# A nanobody against the acidic, hydrophobic face of acyl carrier protein

This site poses a mixed chemical problem: hydrophobic side chains, which favor burial, lie next to carboxylates, which are costly to take out of water without a polar partner. A binder has to accommodate both on one small, mostly helical surface. The target is a bacterial acyl carrier protein, and the binder is a nanobody. All structures and binding effects here are computed, not measured, and may be mistaken.

Target sequence: MILTKAELFSKVTEVLVDHFELEQSLIKPEARLLEDLDLDSIDGIELILKLEEQYGEKISAENLKAARTVQDVVNALDNLVLTGDEQNGDSGSTQEK

Starting nanobody: DVQLVESGGGLVQPGGSLRLSCAASGFTFSLDLMSWFRQAPGKEREFIGAILVSSGRTYYADSEKGRFTISRDNSKNTLYLQMNSLRPEDTAVYYCAAGRPIDIFAFSFLDYWGQGTLVTVSS

Structure prediction before any mutation:
């Protein structure tokens, strides 16, 4: 299950259009989820849980910490999909509280 | 800074009800998303639900639909979890957590956590 960034963008776009009923024309890599798409933090919960459900993996909280745009979500998913085997992120690992 | 203190836990019989409180103090103007979690012995921490302070909008995990209600008291900076129809499997330590405004994904990196309050559901 290896997807390109372009394929991941399309998948995120499908969730935004189908689940959040957003106009597809508004969904661009640089679109800000809050300011441009009018999503709030509850929408953020739904988006992340929906995406994690699709891919069966948790998205790293560190990758979401600075995420503001659609591309930022794609990049967070890209790390998940690519790191299934041997991504070496241990040096920057987050301690669970 | 910000402190969250849960209270209201205790022993309750199956089928009973319990209301948990989470008092927020300190620099609470930085908070927007407030959430309840629980952790049963030997299990991973489980999300229960959340509320946005700014709008009052709520979200509940599917497993808790219909039995638990999140609310807050605007005048006291206090979050509540009303739990009804309690079952032995609801036995857990219940945690309040909160995140800053502005971040759409505050749920994924909640900065502030309470110490937890124990709920035991036993006959």
């Amino acid at each position: 299950m290896i997807l390109t960034k372009a394929e991941l963008f399309s998948k995120v776009t499908e969730v935004l259009v189908d689940h959040f009923e957003l106009e597809q024309s508004l969904i661009k890599p640089e679109a800000r989820l809050l300011e441009d798409l009018d999503l709030d933090s509850i929408d953020g919960i739904e988006l992340i849980l929906k995406l994690e459900e699709q891919y069966g993996e948790k998205i790293s909280a560190e990758n979401l910490k600075a995420a503001r745009t659609v591309q930022d979500v794609v990049n967070a998913l890209d790390n998940l999909v690519l790191t299934g085997d041997e991504q070496n992120g241990d040096s920057g690992s987050t301690q669970e509280k | 800074d910000v402190q969250l203190v849960e209270s209201g836990g205790g022993l309750v019989q199956p089928g009973g009800s319990l209301r948990l409180s989470c008092a927020a103090s300190g620099f609470t103007f930085s908070l927007d998303l407030m959430s309840w979690f629980r952790q049963a012995p030997g299990k991973e921490r489980e999300f229960i639900g959340a509320i946005l302070v700014s709008s009052g909008r709520t979200y509940y995990a599917d497993s808790e639909k219909g039995r638990f209600t999140i609310s807050r008291d605007n005048s006291k900076n206090t979050l509540y979890l009303q739990m009804n129809s309690l079952r032995p499997e609801d036995t857990a330590v219940y945690y309040c957590a909160a995140g800053r405004p502005i971040d759409i994904f505050a749920f994924s990196f909640l900065d502030y956590w309470g110490q937890g309050t124990l709920v035991t559901v036993s006959s």

Residues are numbered sequentially along each chain, without an antibody numbering scheme. In the starting model, the nanobody's CDR2 loop lies along the target from Asp40 to Leu49, while CDR1 and framework residue Phe47 meet target Ile45. CDR3 covers a hydrophobic patch that includes target Leu33, Leu47, Leu64 and Val73. Each mutant is made from, and compared with, the reference, meaning the best design so far. Mutations always refer to the binder.

## CDR2, CDR1 and the center of CDR3

A50G/F105I sharply decreases predicted affinity. In the reference, binder Phe105 sits among target Leu33, Gly44, Leu47, Ile48, Leu64, Ala67 and Val73, while Ala50 in CDR2 only grazes target Ile42 and Ile45. The mutant has no reliable binding pose. Isoleucine may fill the patch less well than a ring, and glycine may loosen CDR2.

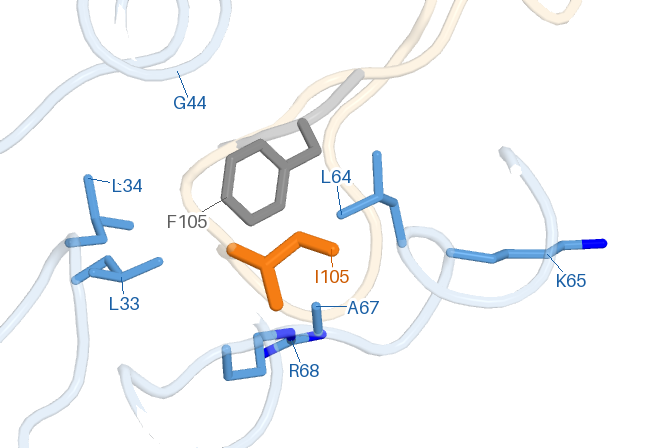
F105I is overlaid on the reference pose near target Leu33, Leu64 and Ala67, with the old side chain gray, the new one orange and the target blue. Each close-up shows one of several predicted models, with close polar atoms joined by dashes; the text follows the consensus of the predictions, so the two can differ.

With L33M/R57N, the nanobody is much less likely to bind, by the model. Binder Arg57 in CDR2 forms salt bridges with target Asp40 and Asp43 and rests against Ile42; binder Leu33 in CDR1 touches target Ser41 and Ile45. The mutant cannot be placed with confidence, but a short, neutral asparagine could not supply those salt bridges.

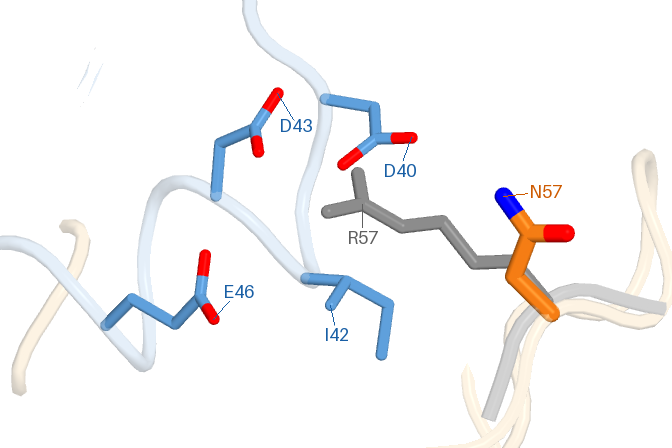
R57N is overlaid on the reference pose beside target Asp40, Ile42 and Asp43.

R57Y/I104V/F109V lowers predicted affinity steeply. Besides removing the arginine's charge, it shrinks two CDR3 side chains: Ile104, which meets target Leu33, Leu39, Asp40 and Gly44, and Phe109, which meets target Leu64 and Lys65. No dependable complex emerges, so lost charge and lost packing cannot be told apart.

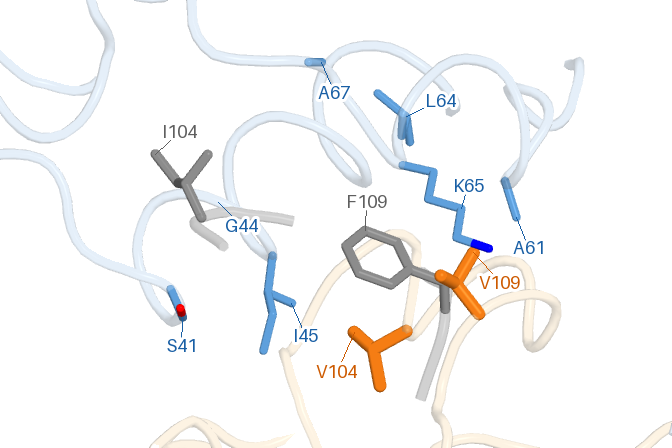
I104V and F109V are superimposed on the reference pose, with target Gly44, Leu64 and Lys65.

For L33V/F107L, predicted affinity decreases. Binder Leu33 and CDR3's Phe107 both lean on target Ile45 in the reference. The replacements are hydrophobic but smaller, and might leave that isoleucine less covered, although the mutant's pose is too uncertain to show it.

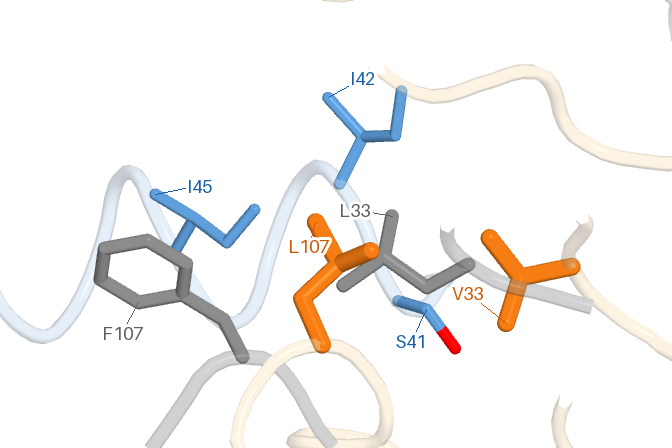
F107L and L33V are shown with target Ser41, Ile42 and Ile45.

The R57V/I104S mutant is less likely to bind, by the model. Valine cannot pair with the target's aspartates, and serine puts a small hydroxyl where isoleucine meets target Leu33 and Leu39. The new contacts are unresolved, and the old ones do not explain why this loss is milder than with R57Y/I104V/F109V.

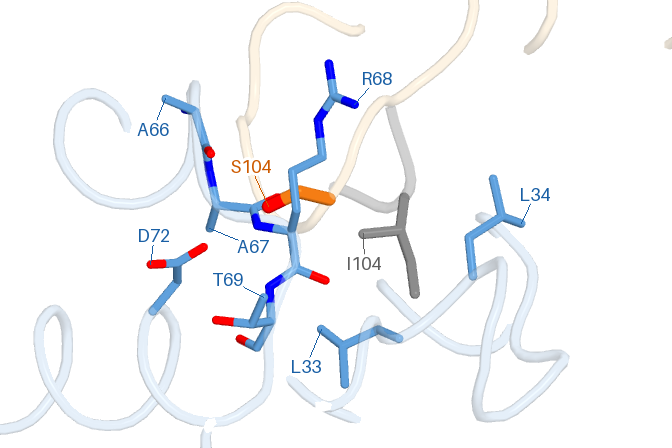
I104S is laid onto the reference pose, with target Leu33, Leu34, Ala67 and Arg68.

A50W/R57K brings a large decrease in predicted affinity. Lysine keeps the positive charge, though with less reach and a different hydrogen-bonding geometry. Tryptophan adds considerable bulk near target Ile42 and Ile45 and could crowd them. With no trustworthy pose and two possible causes, this mutant does not establish whether lysine alone would serve.

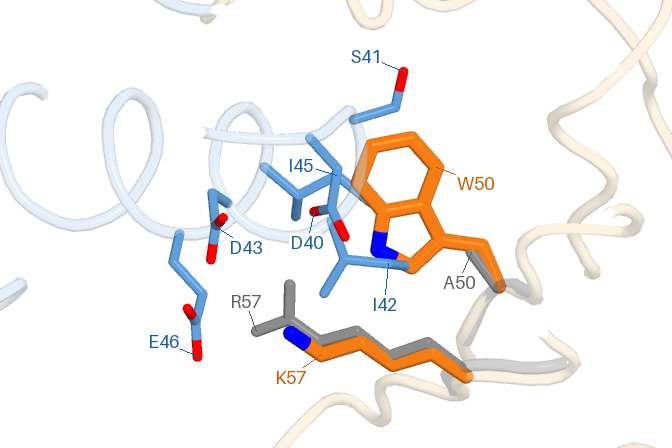
R57K and A50W are overlaid on the reference pose near target Asp40, Ile42, Asp43 and Ile45.

R57L/Y59H makes binding far less likely in the model. Tyr59 in CDR2 lies across target Ile42, Ile45, Glu46 and Leu49, a mixed surface suited to an aromatic ring with a polar tip. Histidine is smaller and more polar, and leucine offers the aspartates no countercharge. Either could account for the lack of a settled pose.

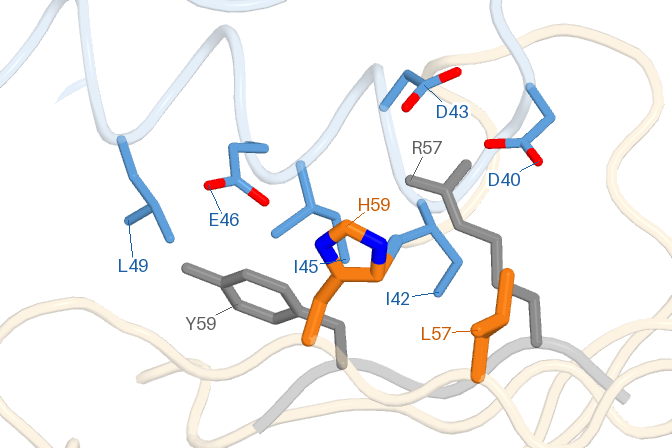
Y59H and R57L appear with target Asp40, Asp43, Ile45, Glu46 and Leu49.

Predicted affinity falls sharply with A50D/F105M. Aspartate brings a negative charge close to target Ile42 and Ile45, on an already acidic face, while methionine swaps the rigid ring of binder Phe105 for a flexible chain. Both are plausible penalties, but the model gives no firm placement to inspect.

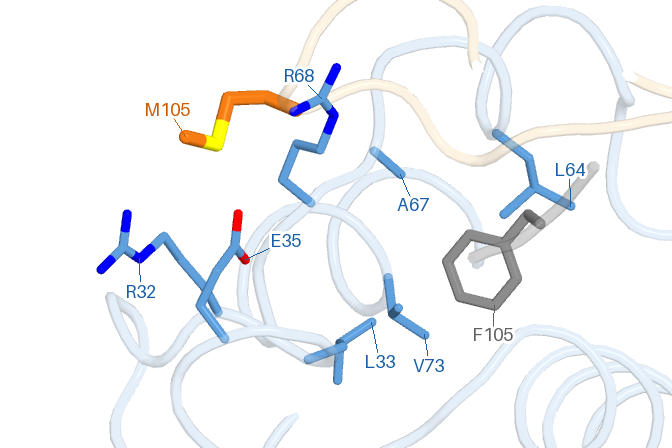
F105M is superimposed on the reference pose near target Leu33, Leu64, Ala67 and Val73.

Y59I/F105V leaves predicted affinity about unchanged, and the starting design remains the reference. Binder Ile59 keeps the tyrosine's partners, but the pose shifts, and binder Val105 touches target Arg68 instead of the hydrophobic patch. Binder Asp103 loses its backbone hydrogen bond to target Ser41 and its salt bridge with Arg68, and binder Ile104 leaves target Leu33.

In the new pose, binder Ala106 gains a backbone-to-backbone hydrogen bond with target Ala67, while binder Asp62 comes near the like-charged target Glu53. The rearrangement may compensate for the missing ring. A similar outcome can thus conceal a different interface.

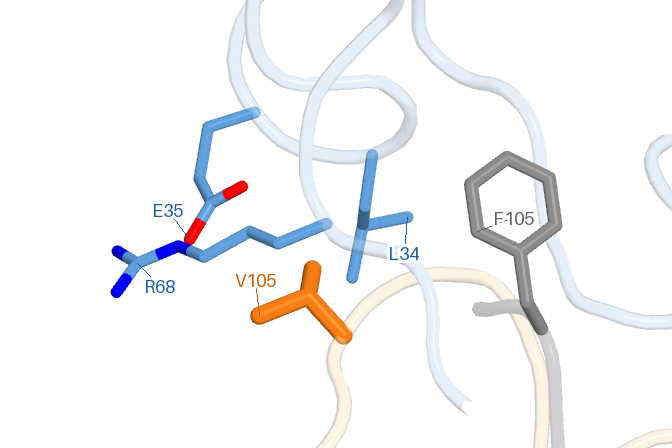
F105V is shown near target Leu34, Glu35 and Arg68, with the old binder laid onto the new pose.

L33M/R57P greatly decreases predicted affinity. Proline cannot form the salt bridges to target Asp40 and Asp43, and it constrains the CDR2 backbone. No clear pose results. Both L33M mutants also lose Arg57, so methionine's own effect is unknown.

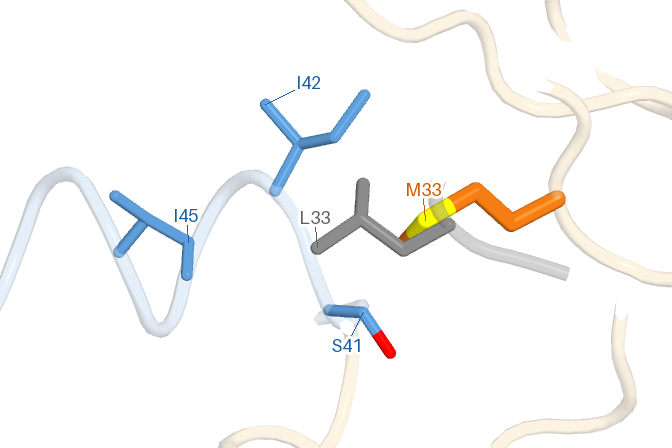
L33M is shown beside target Ser41, Ile42 and Ile45.

By the model, L52Y/R57N/F105H is less likely to bind. Binder Leu52 in CDR2 sits against target Asp40 and Ile42, as Arg57 does. The mutant adds bulk and removes charge there, while offering a polar ring to the hydrophobic patch. Its placement is uncertain, and any of the three could contribute.

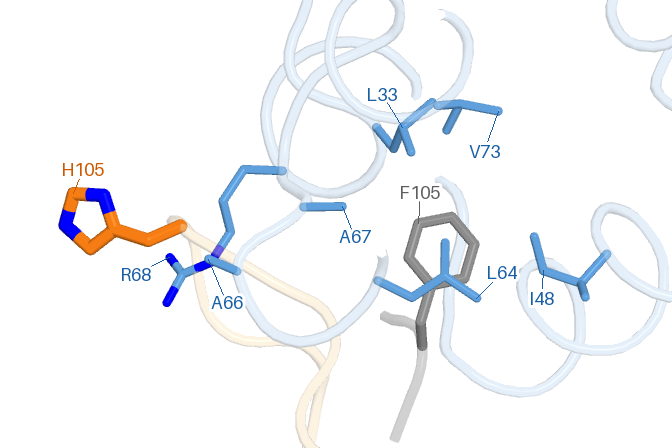
F105H is overlaid on the reference pose among target Leu33, Ile48, Leu64 and Val73.

L52Y/I102F/F107Y produces a steep drop in predicted affinity. All three side chains grow: binder Leu52 beside target Asp40 and Ile42, binder Phe107 against target Ile45, and CDR3's Ile102, which only brushes target Leu34 and Arg68. Crowding is a reasonable guess, with no reliable pose to confirm it. Keeping Arg57 and Phe105 is evidently not enough.

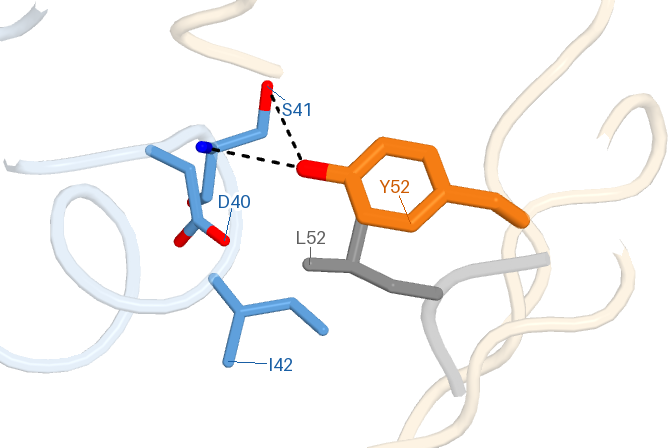
L52Y appears with target Asp40, Ser41 and Ile42.

With L33F/R57S, modelled binding becomes much less likely. Serine lacks the length and charge to bridge the target's aspartates, and phenylalanine may be too large for the space by target Ser41 and Ile45. Again, the complex is poorly defined.

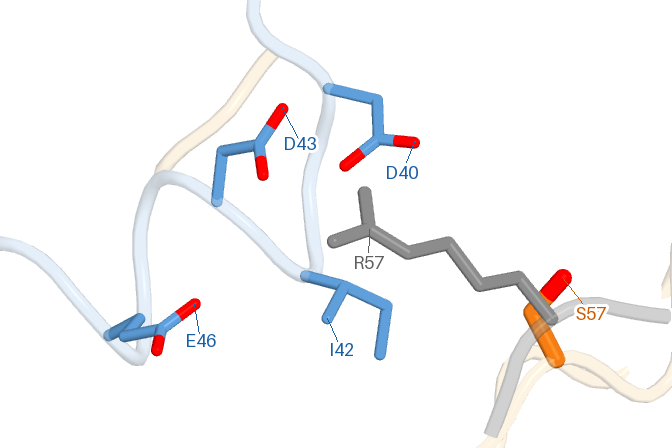
R57S is shown with target Asp40, Ile42, Asp43 and Glu46.

## CDR3 along target Ala61 to Lys65

P101E/S108A/F109N increases predicted affinity, and this mutant becomes the reference. Binder Ser108 touches target Ala61; alanine keeps that contact and adds Leu64. At binder position 109, asparagine gives up the phenylalanine's contact with Leu64 but stays against target Lys65. A methyl group by the leucine and a polar amide by the lysine may match this surface better. Position 101 makes no lasting contact before or after, although an effect on loop shape is possible, so the credit belongs to the set.

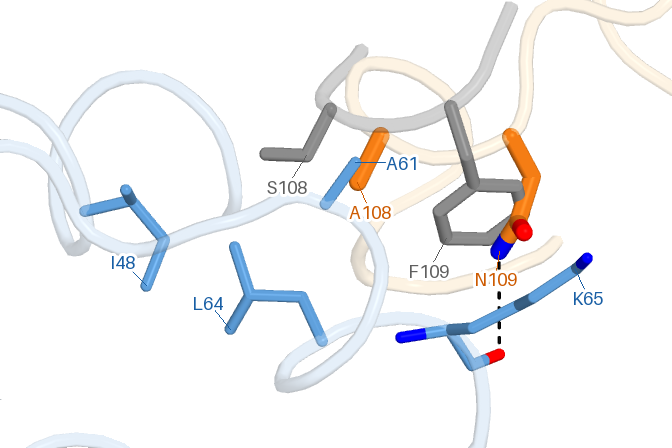
F109N and S108A are shown with target Ile48, Ala61, Leu64 and Lys65.

D103Q/F105L/A106H decreases predicted affinity. Binder Leu105 still reaches target Leu33, Gly44 and Leu64, but loses Leu47, Ile48, Ala67 and Val73. Its neighbors slip too: binder Ile104 loses target Leu39 and Gly44, and binder Ala108 loses target Leu64.

Binder His106 rests on target Lys65, whereas alanine only skims Ser41. Binder position 103 makes just glancing contacts in both the current reference and the mutant. Thinner hydrophobic packing seems the likeliest cause, though no mutation is isolated.

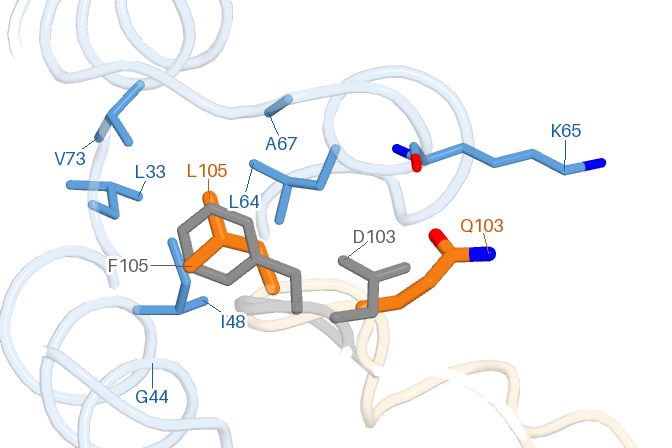
F105L and D103Q appear with target Leu33, Gly44, Ile48, Leu64 and Val73.

## Across the three loops: the rim and target Ser41 to Leu49

D32Y/I102G is more likely to bind, by the model, and both mutations are carried forward. Position 32 in CDR1 has no persistent target contact as either residue. Binder Ile102 lies against target Leu34 in the reference, whereas glycine only grazes Leu34 and Arg68. These contacts do not explain the gain. Less negative charge near an acidic target, or more backbone freedom in CDR3, might contribute.

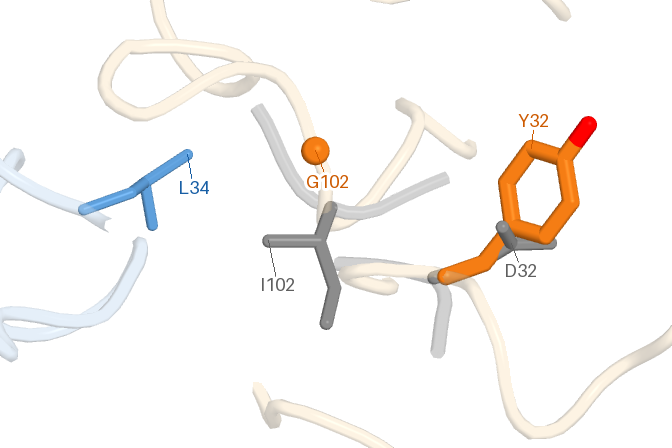
I102G and D32Y are shown with target Leu34.

For L33R/Y59E, predicted affinity decreases sharply. In the current reference, binder Leu33 touches target Ser41 and Ile42, and binder Tyr59 still spans target Ile42, Ile45, Glu46 and Leu49. The mutant has no convincing pose. Both new charges would probably be costly to bury against these nonpolar side chains, and glutamate could also be repelled by target Glu46.

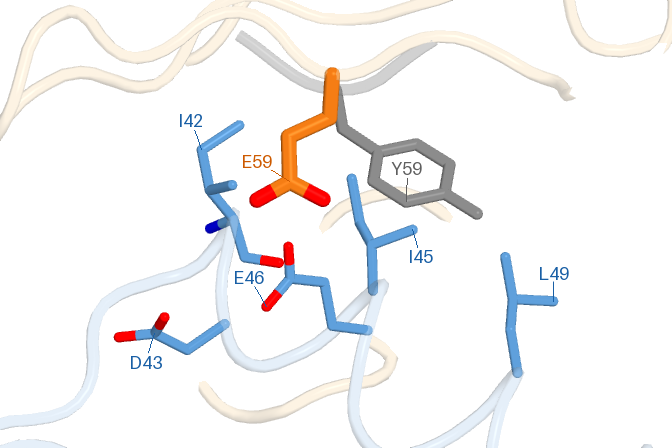
Y59E is overlaid on the reference pose near target Ile42, Ile45, Glu46 and Leu49.

F107N/L110P raises predicted affinity and becomes the reference. Before the change, binder Phe107 contacts target Gly44, Ile45 and Ile48; asparagine keeps only Ile45. Binder position 110 has no stable target contact either way. Between them, however, binder Asn109 now settles against target Ala61 and hydrogen-bonds to its backbone. Proline's rigidity or the smaller residue at 107 may help position that amide, a reminder to inspect a mutation's neighbors.

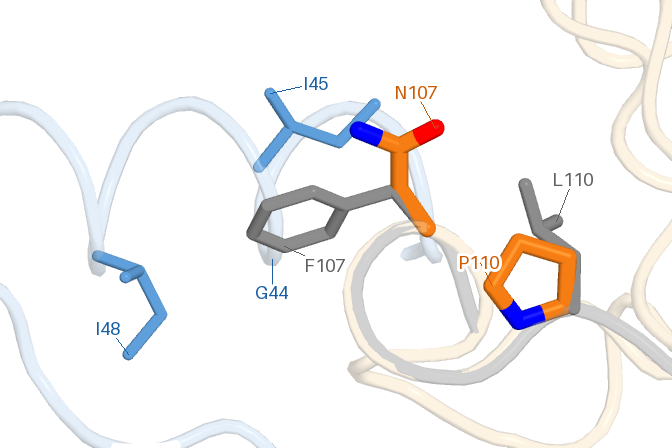
F107N and L110P appear with target Gly44, Ile45 and Ile48.

## The whole interface

The best design overall carries D32Y/P101E/I102G/F107N/S108A/F109N/L110P. Its predicted affinity is far higher than that of the start, and its interface is modelled with confidence.

Final nanobody: DVQLVESGGGLVQPGGSLRLSCAASGFTFSLYLMSWFRQAPGKEREFIGAILVSSGRTYYADSEKGRFTISRDNSKNTLYLQMNSLRPEDTAVYYCAAGREGDIFANANPDYWGQGTLVTVSS

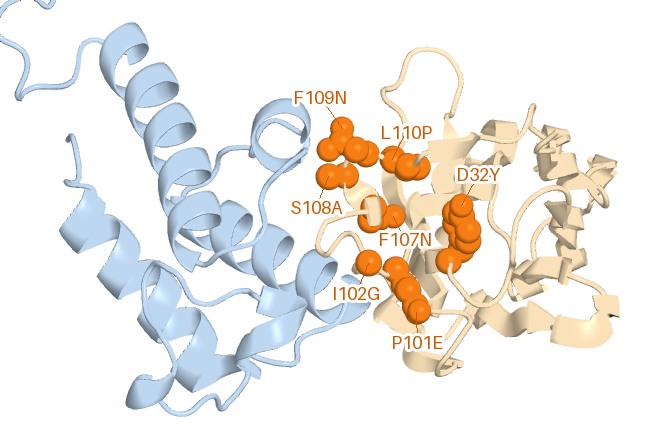
The final complex shows the target in pale blue and the binder in pale orange, with side chains that differ from the start as orange spheres.

The predictions favor a binder that fills the target's hydrophobic patch and meets its aspartates with a positive charge. Binder Phe105 and Ile104 supply the nonpolar bulk. Smaller or more polar residues at 105 accompany losses, except for valine in a mutant that adopts a shifted pose. Binder Arg57 pairs with target Asp40 and Asp43, and every mutant lacking it fares worse, although each also carries other mutations.

Around target Ile42 and Ile45, the favored design keeps the uncharged packing of binder Leu33, Phe47, Leu52 and Tyr59, with a small Ala50 nearby; isoleucine can make the same contacts at 59. Farther along CDR3, the predictions favor smaller side chains in combination: Asn107 by target Ile45, Ala108 against target Ala61 and Leu64, and Asn109 bonded to the backbone of Ala61, followed by Pro110.

The changes to avoid, as far as these combined mutations can show, are loss of the arginine at binder position 57, new charges at 33, 50 or 59, large rings at 33, 50 or 52, and trimming of the hydrophobic side chains at 104 and 105.